Researcher: The target is an N-acetyltransferase, with the sequence MASTEVTEDYDLHHKAGGRIGRAKIRLKITRVPEYNDWRFDGKVVVNGPTGNALGWIKGEVRTGKVCLVDDWVFPINLEGMGLATWLLDRLRDLIPEEVGVTPWLKGTLTPEDSKKSDRGFGKRRNDFWKRHLILDADPGAHYTPDSNGHDGSFLVPWRRNVFDPDKAGFTYRRV

The starting minibinder is SRRREFKEAMREIKEAIKEIEDEELRELKEEAIRLIDRIIASDDDDEIDRLYGELLMVLFDLDFDLKPYDYVIEEYFARR

Computed backbone of the complex, before any changes:
């Protein structure tokens, strides 16, 4: 199988009723048999109550064990919508369906994110990934934030980071 | 200005959309062009924000690549 493509449409629904936004995901997963790897490439778009974003997600699963996240962009104006949590949980269902196992997550925490005009973006990004780490239970995992202009990094198990509609004030509903 | 540069990026996107030859995409192309024209004509940052959100939905459906314009778009919205 050369590739599988998934497209999913969502509405954002307020607790009081009614649609308050939209979201779409398109994800392509390609098997690279020469290296026993998968590559994925995707887009996400959200029109939400706090703003709009078009995001990218690119990465690879190496030998079925590690999901390297190469490109993951979410504008700060979507903070409070649970977008990163929701999307990461959705990908945890989609990618293992094709790969056959749930890989760990690996990535780089660049200092560029700490330079954004949005105060605290770098810290919130770092805390997001840290939530996947339980030090006493996850031998071999690590998490190092970016510091003094140097990259940080993480290698963590891919845990569900359950979307909380009470905190967000709405739900994502598949159309 | 940042708005002027953003509108120039919108004009470039409009021209790139016109070069899409897939007839099944005609309605999406026309909608994107209409939204872009409204963005270019607007002097209201709030209206531009709303129109851009709608444009993103259409560009997603067109599978349009926004990456060449990322720096200009991010600069315009970063102050917002």
């Amino acid at each position: 199988m050369a590739s599988t493509e998934v497209t999913e449409d969502y509405d954002l629904h307020h607790k009081a009723g009614g649609r308050i936004g939209r979201a779409k995901i398109r994800l392509k997963i390609t098997r690279v048999p020469e290296y026993n790897d998968w590559r994925f490439d995707g887009k996400v778009v959200v029109n939400g109550p706090t703003g709009n974003a078009l995001g990218w997600i690119k990465g690879e699963v190496r030998t079925g064990k590690v999901c390297l996240v190469d490109d993951w962009v979410f504008p700060i104006n979507l903070e409070g919508m649970g977008l990163a949590t929701w999307l990461l949980d959705r990908l945890r269902d989609l990618i293992p369906e094709e790969v056959g196992v749930t890989p760990w997550l690996k990535g780089t925490l660049t200092p560029e994110d700490s330079k954004k005009s949005d105060r605290g973006f770098g810290k919130r990004r770092n805390d997001f990934w840290k939530r996947h780490l339980i030090l006493d239970a996850d031998p071999g995992a690590h998490y190092t934030p970016d510091s003094n202009g140097h990259d940080g990094s993480f290698l963590v198990p891919w845990r569900r980071n359950v979307f909380d509609p009470d905190k967000a004030g709405f739900t994502y509903r598949r159309v | 200005s940042r708005r002027r540069e953003f509108k120039e990026a919108m004009r470039e996107i409009k021209e790139a959309i016109k070069e899409i030859e897939d007839e099944e995409l005609r309605e999406l192309k026309e909608e994107a062009i209409r939204l872009i024209d409204r963005i270019i004509a607007s002097d209201d940052d709030d209206e531009i924000d709303r129109l851009y959100g709608e444009l993103l939905m259409v560009l997603f459906d067109l599978d349009f690549d926004l990456k060449p314009y990322d720096y200009v778009i991010e600069e315009y919205f970063a102050r917002r």

Modeller: All structures and outcomes here are computed rather than measured, so treat them as likely but unverified.

Researcher: What do the binder mutations D49N, M57Y and R79A do?

Modeller: They are predicted to boost binding, and this variant becomes the incumbent. On helix 3, N49 keeps the backbone hydrogen bond to target N52 and adds another to that residue. Like the methionine, Y57 lies against target R22, K24, V45 and N47, but it also hydrogen-bonds to the backbone of R22 and A23. Position 79 has no lasting contact either way, so the new bonds are the likelier explanation.

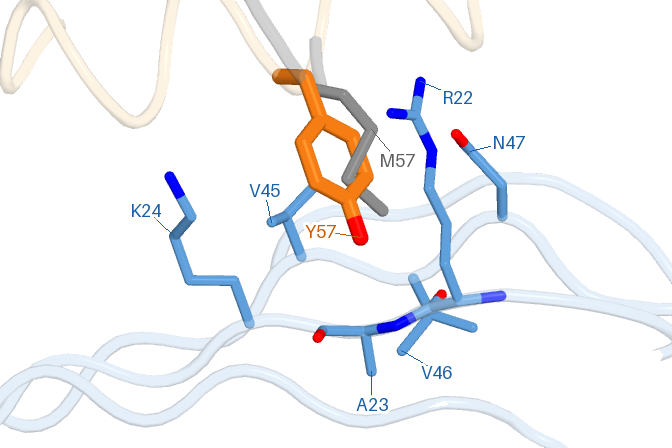
M57Y beside target R22, A23, K24, V45 and N47, with the old side chain gray, the new one orange and target residues blue. In every panel, a dashed line is a polar contact in that particular model; the text counts only contacts that most of the models share.

Researcher: Building on that, what about D63Y and E74D?

Modeller: Predicted binding diminishes sharply. In the loop after helix 3, Y63 rests on target D41 and gives up the salt bridges to R26 and K43. On helix 4, the shorter D74 loses glutamate's hold on target P75, I76 and R124. The pose shifts, and either loss could be responsible.

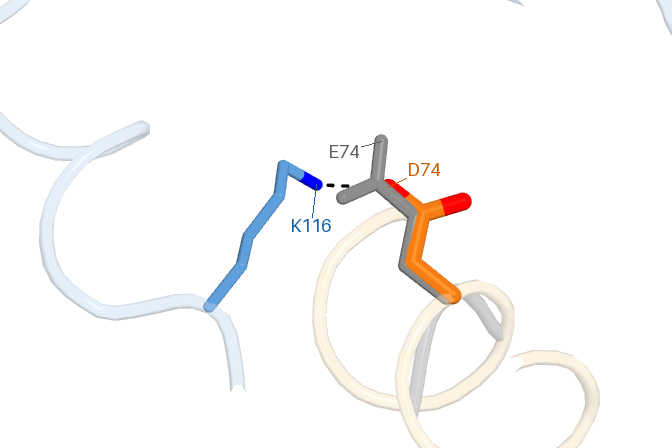
E74D near target K116, with the old binder laid onto the new pose.

Researcher: And G53D, L56V and E75K?

Modeller: These are predicted to diminish binding greatly, leaving no reliable pose. In the incumbent, G53 makes a backbone hydrogen bond to target N47, L56 covers target N52, A53 and L54, and E75 pairs with target R119. Crowding, lost packing or charge reversal might each contribute.

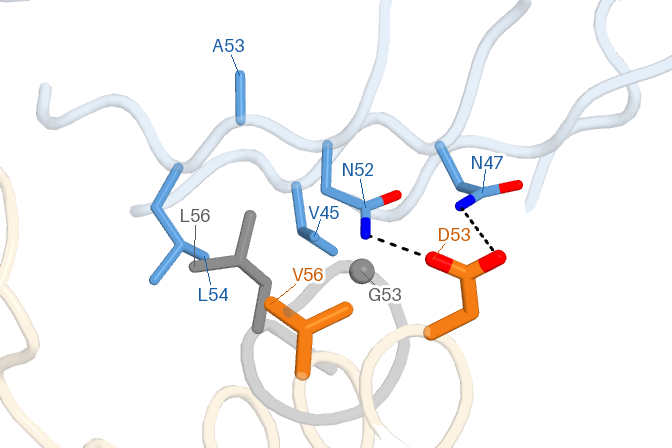
L56V and G53D near target N47, N52, A53 and L54.

Researcher: How do Y57D and F60W fare?

Modeller: Expected binding is greatly diminished, and the binder cannot be placed with confidence. F60 normally nestles among target K24, I25, R26, K43, V44 and V45. Tryptophan may be too bulky there, while aspartate cannot supply the broad surface of Y57.

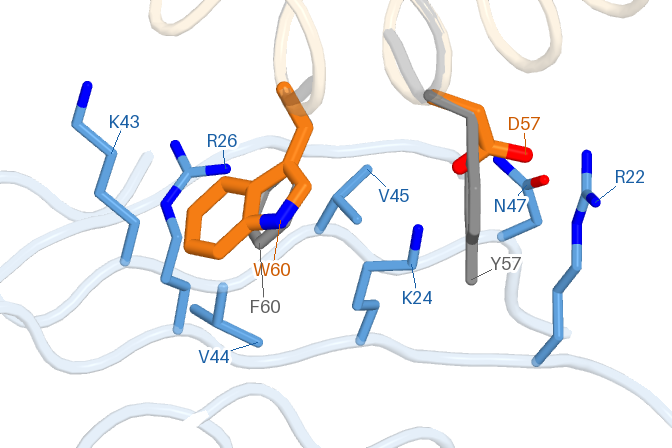
F60W and Y57D laid onto the earlier pose, near target R22, K24, R26, K43 and V45.

Researcher: What happens with D63G, K67D and E75R?

Modeller: The variant is predicted to diminish binding substantially. The pose moves, and G63 and R75 make no lasting contact. K67, on helix 4, had lain against target W56 and V73 and paired with D71. D67 instead pairs with target K43 but sits near the like-charged D41, apparently a poor trade.

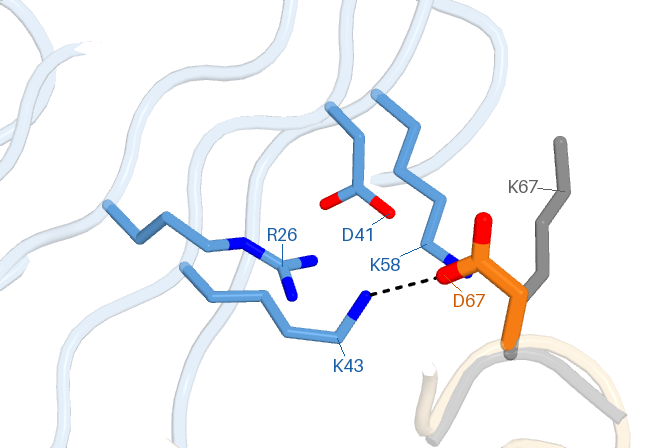
K67D near target D41 and K43, with the old binder laid onto the new pose.

Researcher: Suppose we take D63L with E75Q.

Modeller: That is predicted to diminish binding. L63 still touches target R26, but leucine cannot form salt bridges, and Q75 lets go of target R119. Removing acids that face basic residues plausibly explains the loss.

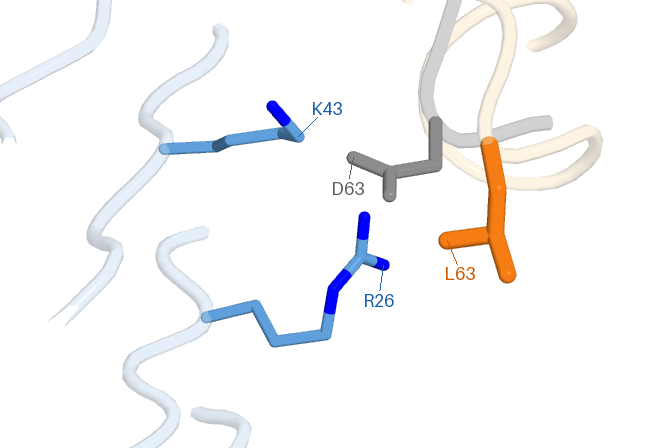
D63L beside target R26 and K43.

Researcher: What about Y57E, D63Y and E75D?

Modeller: Modelled binding diminishes steeply. E57 pairs with target K24 and hydrogen-bonds to N47, but loses the ring's packing and backbone bonds. Y63 spreads over target R26, K28, D41 and K43 without the charge pairing, while D75 retains target R119. The new contacts seem unable to replace the old.

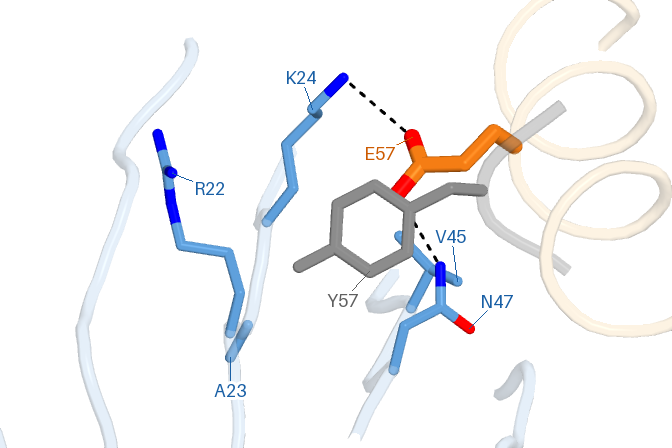
Y57E beside target R22, A23, K24, V45 and N47.

Researcher: And F60L, D70E and R80S?

Modeller: They are predicted to diminish binding greatly. The smaller L60 loses target I25, V44 and the backbone hydrogen bond to R26, and binder D63 loses its bridge to R26 too. E70 gains a salt bridge to target K116, and the terminal residue scarcely engages either way. I suspect the missing ring most.

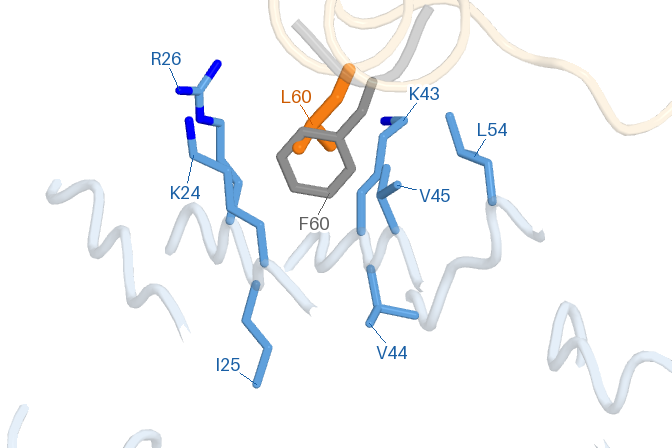
F60L among target K24, I25, R26, K43, V44 and V45.

Researcher: How about G53T, F60V and E75W?

Modeller: Predicted binding is heavily diminished, with no trustworthy pose. Threonine adds bulk where the binder's backbone meets target N47, valine probably underfills the phenylalanine's site, and tryptophan cannot form the salt bridge to target R119. Their effects can't be separated.

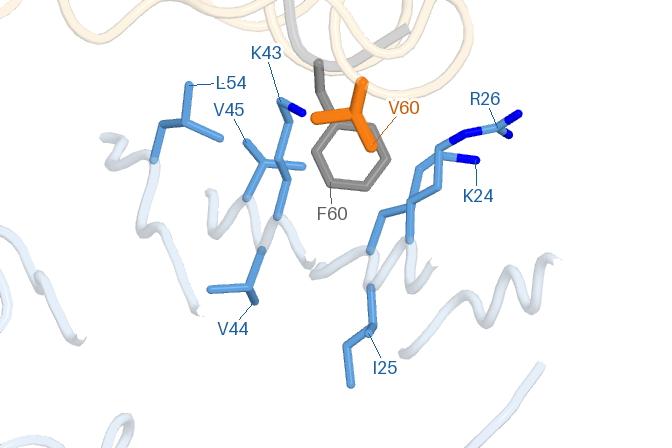
F60V among target K24, I25, R26, K43, V44 and V45.

Researcher: What do L56R, Y57R and D63A give?

Modeller: They are expected to diminish binding severely, and no dependable placement emerges. Adding arginines and removing an acid makes the binder more positive opposite target R22, K24, R26 and K43, so repulsion may compound the lost packing.

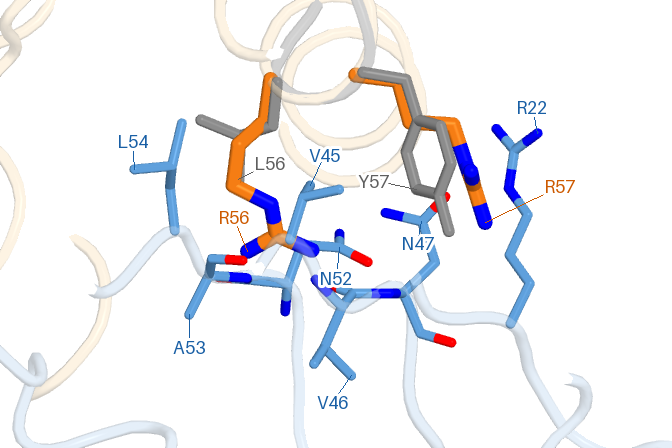
L56R and Y57R laid onto the earlier pose, near target R22, V45, N47 and L54.

Researcher: What about I17L and D22G?

Modeller: The pair is predicted to boost binding and joins the incumbent. Neither position, in helix 1 and the following loop, holds a contact with the target before or after. An effect on the binder's own fold is possible, but the contacts don't explain the gain.

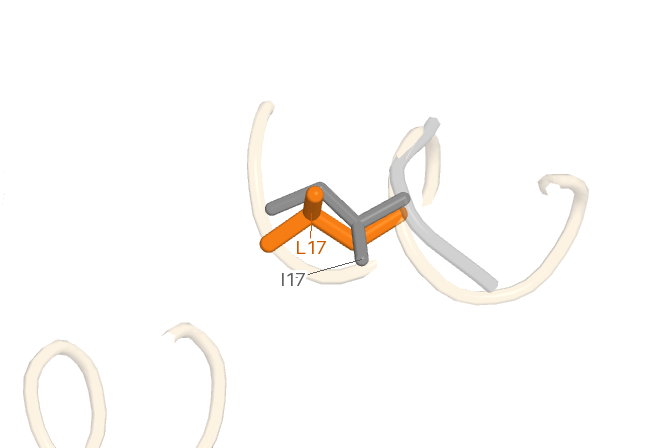
I17L, with no target residue close enough to draw.

Researcher: And Y52F, L56F and D63E?

Modeller: Computed binding diminishes greatly, and the pose becomes uncertain. Binder Y52 only grazes target N52, so I suspect the others more. A ring may not fit where L56 meets target A53 and L54, and glutamate keeps the charge of D63 but changes its reach.

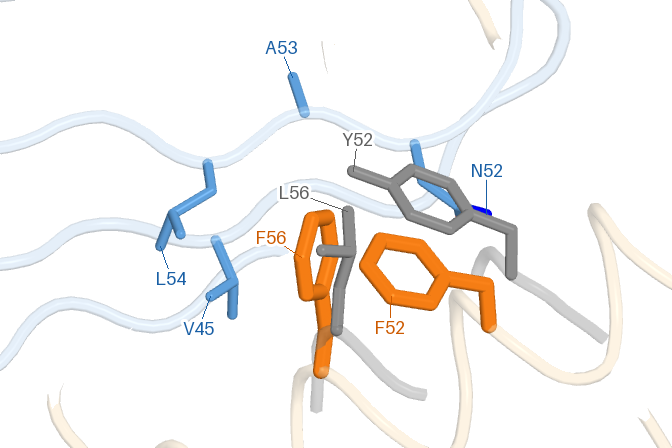
L56F and Y52F near target V45, N52, A53 and L54.

Researcher: What if N49D and Y57M restore those starting residues?

Modeller: Reverting is predicted to diminish binding. D49 keeps only the backbone bond to target N52, M57 loses target A23, and binder E54 loses its salt bridge to target R22. This supports N49 and Y57 as a pair, without dividing the credit.

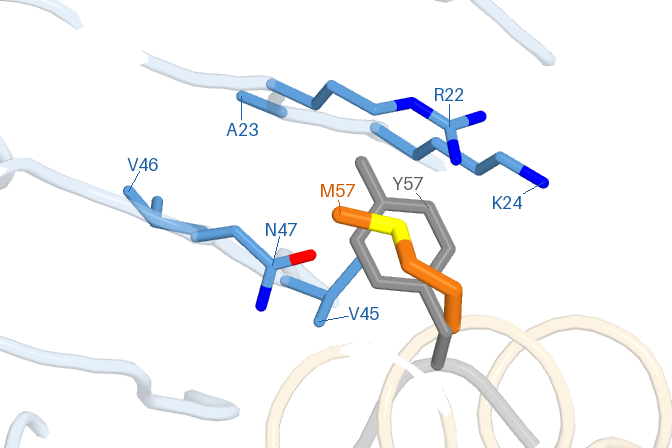
Y57M beside target R22, A23, K24, V45 and N47.

Researcher: How do D45E, D70L and A79R fare?

Modeller: They are predicted to boost binding, making a new incumbent. On helix 4, D70 only brushed target V73, whereas L70 lightly touches W56, V73 and F121, a hydrophobic patch that should suit leucine. Binder Y71 also settles against target R119. Positions 45 and 79 stay out of steady contact, though they could contribute indirectly.

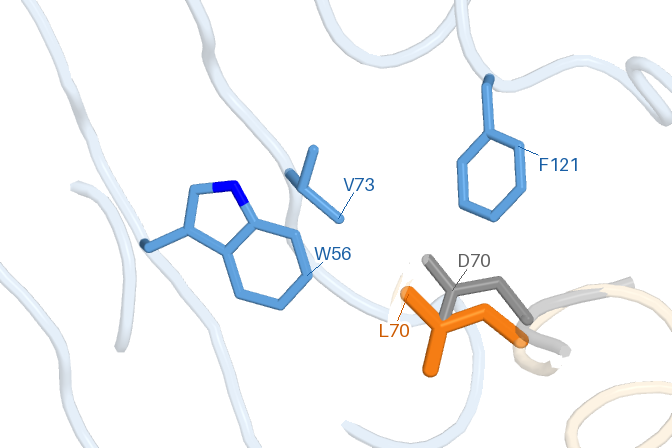
D70L near target W56, V73 and F121.

Researcher: What about K67I, Y71L and E75D?

Modeller: Expected binding diminishes. I67 keeps target W56 but loses V73 and the salt bridge to D71. L71 touches target F121 as well as R119, and position 75 now has no lasting contact with either acid. Losing the lysine, which offers both a greasy stem and a charged tip, is the likeliest cause.

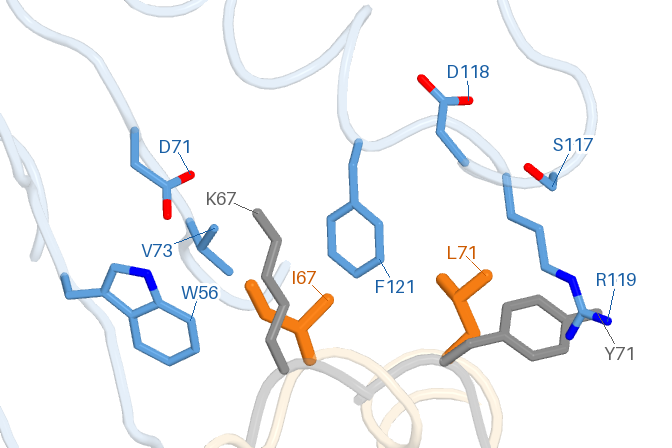
K67I and Y71L near target W56, D71, V73, R119 and F121.

Researcher: And N49D, Y57M and L70N?

Modeller: This variant is predicted to diminish binding greatly. The extra bond to target N52 and the bond to A23 disappear again, and binder G53 loses its bond to target N47. The polar N70 no longer reaches target F121. The drop exceeds that of the earlier reversion, hinting that L70 matters, although the incumbent differs too.

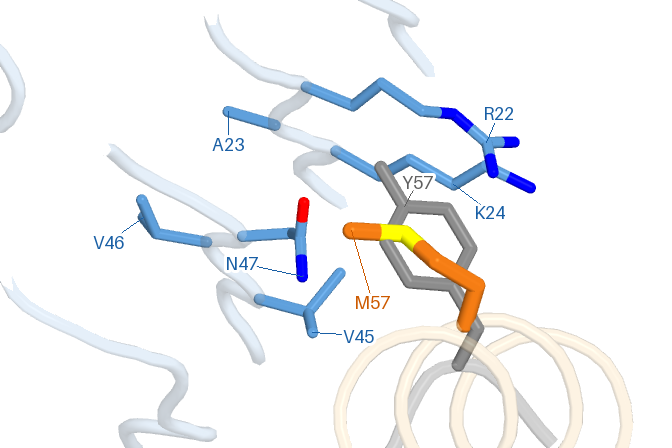
Y57M near target R22, A23, K24, V45, V46 and N47.

Researcher: Which design comes out best, and what does this target want?

Modeller: The best carries I17L, D22G, D45E, D49N, M57Y and D70L. It has a confidently modelled interface and is predicted to bind far better than the start. Its sequence is SRRREFKEAMREIKEALKEIEGEELRELKEEAIRLIDRIIASDDEDEINRLYGELLYVLFDLDFDLKPYLYVIEEYFARR

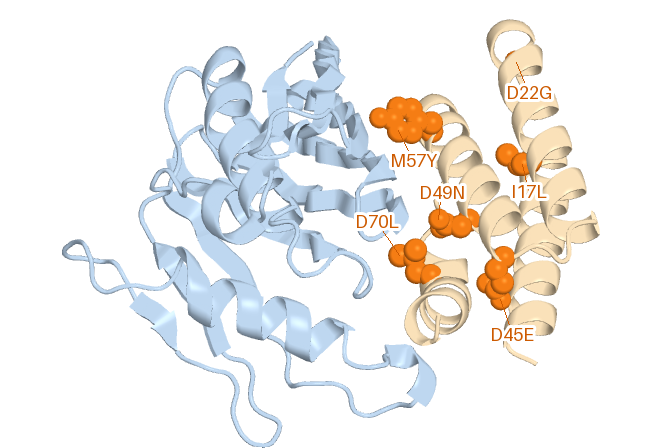
The final complex, with the target pale blue, the binder pale orange and side chains that differ from the start as orange spheres.

Modeller: Mutations always come in groups here, so single-position preferences are inferences. On helix 3, the predictions favor aromatic Y57 and F60 lying across the target's strands, with L56 against target A53 and L54, tiny G53 by target N47, and N49 hydrogen-bonding to target N52. They favor acids facing the basic residues: binder E54 for target R22, D61 for K24, and D63 for R26, K28 and K43.

On helix 4, they favor K67 for target W56, V73 and D71, hydrophobic L70 near target F121, Y71 against target R119, and an E74 long enough to reach target I76 and R124. They argue against resizing L56 or F60, enlarging G53, putting a charge at 57, replacing D63 or K67, or shortening E74.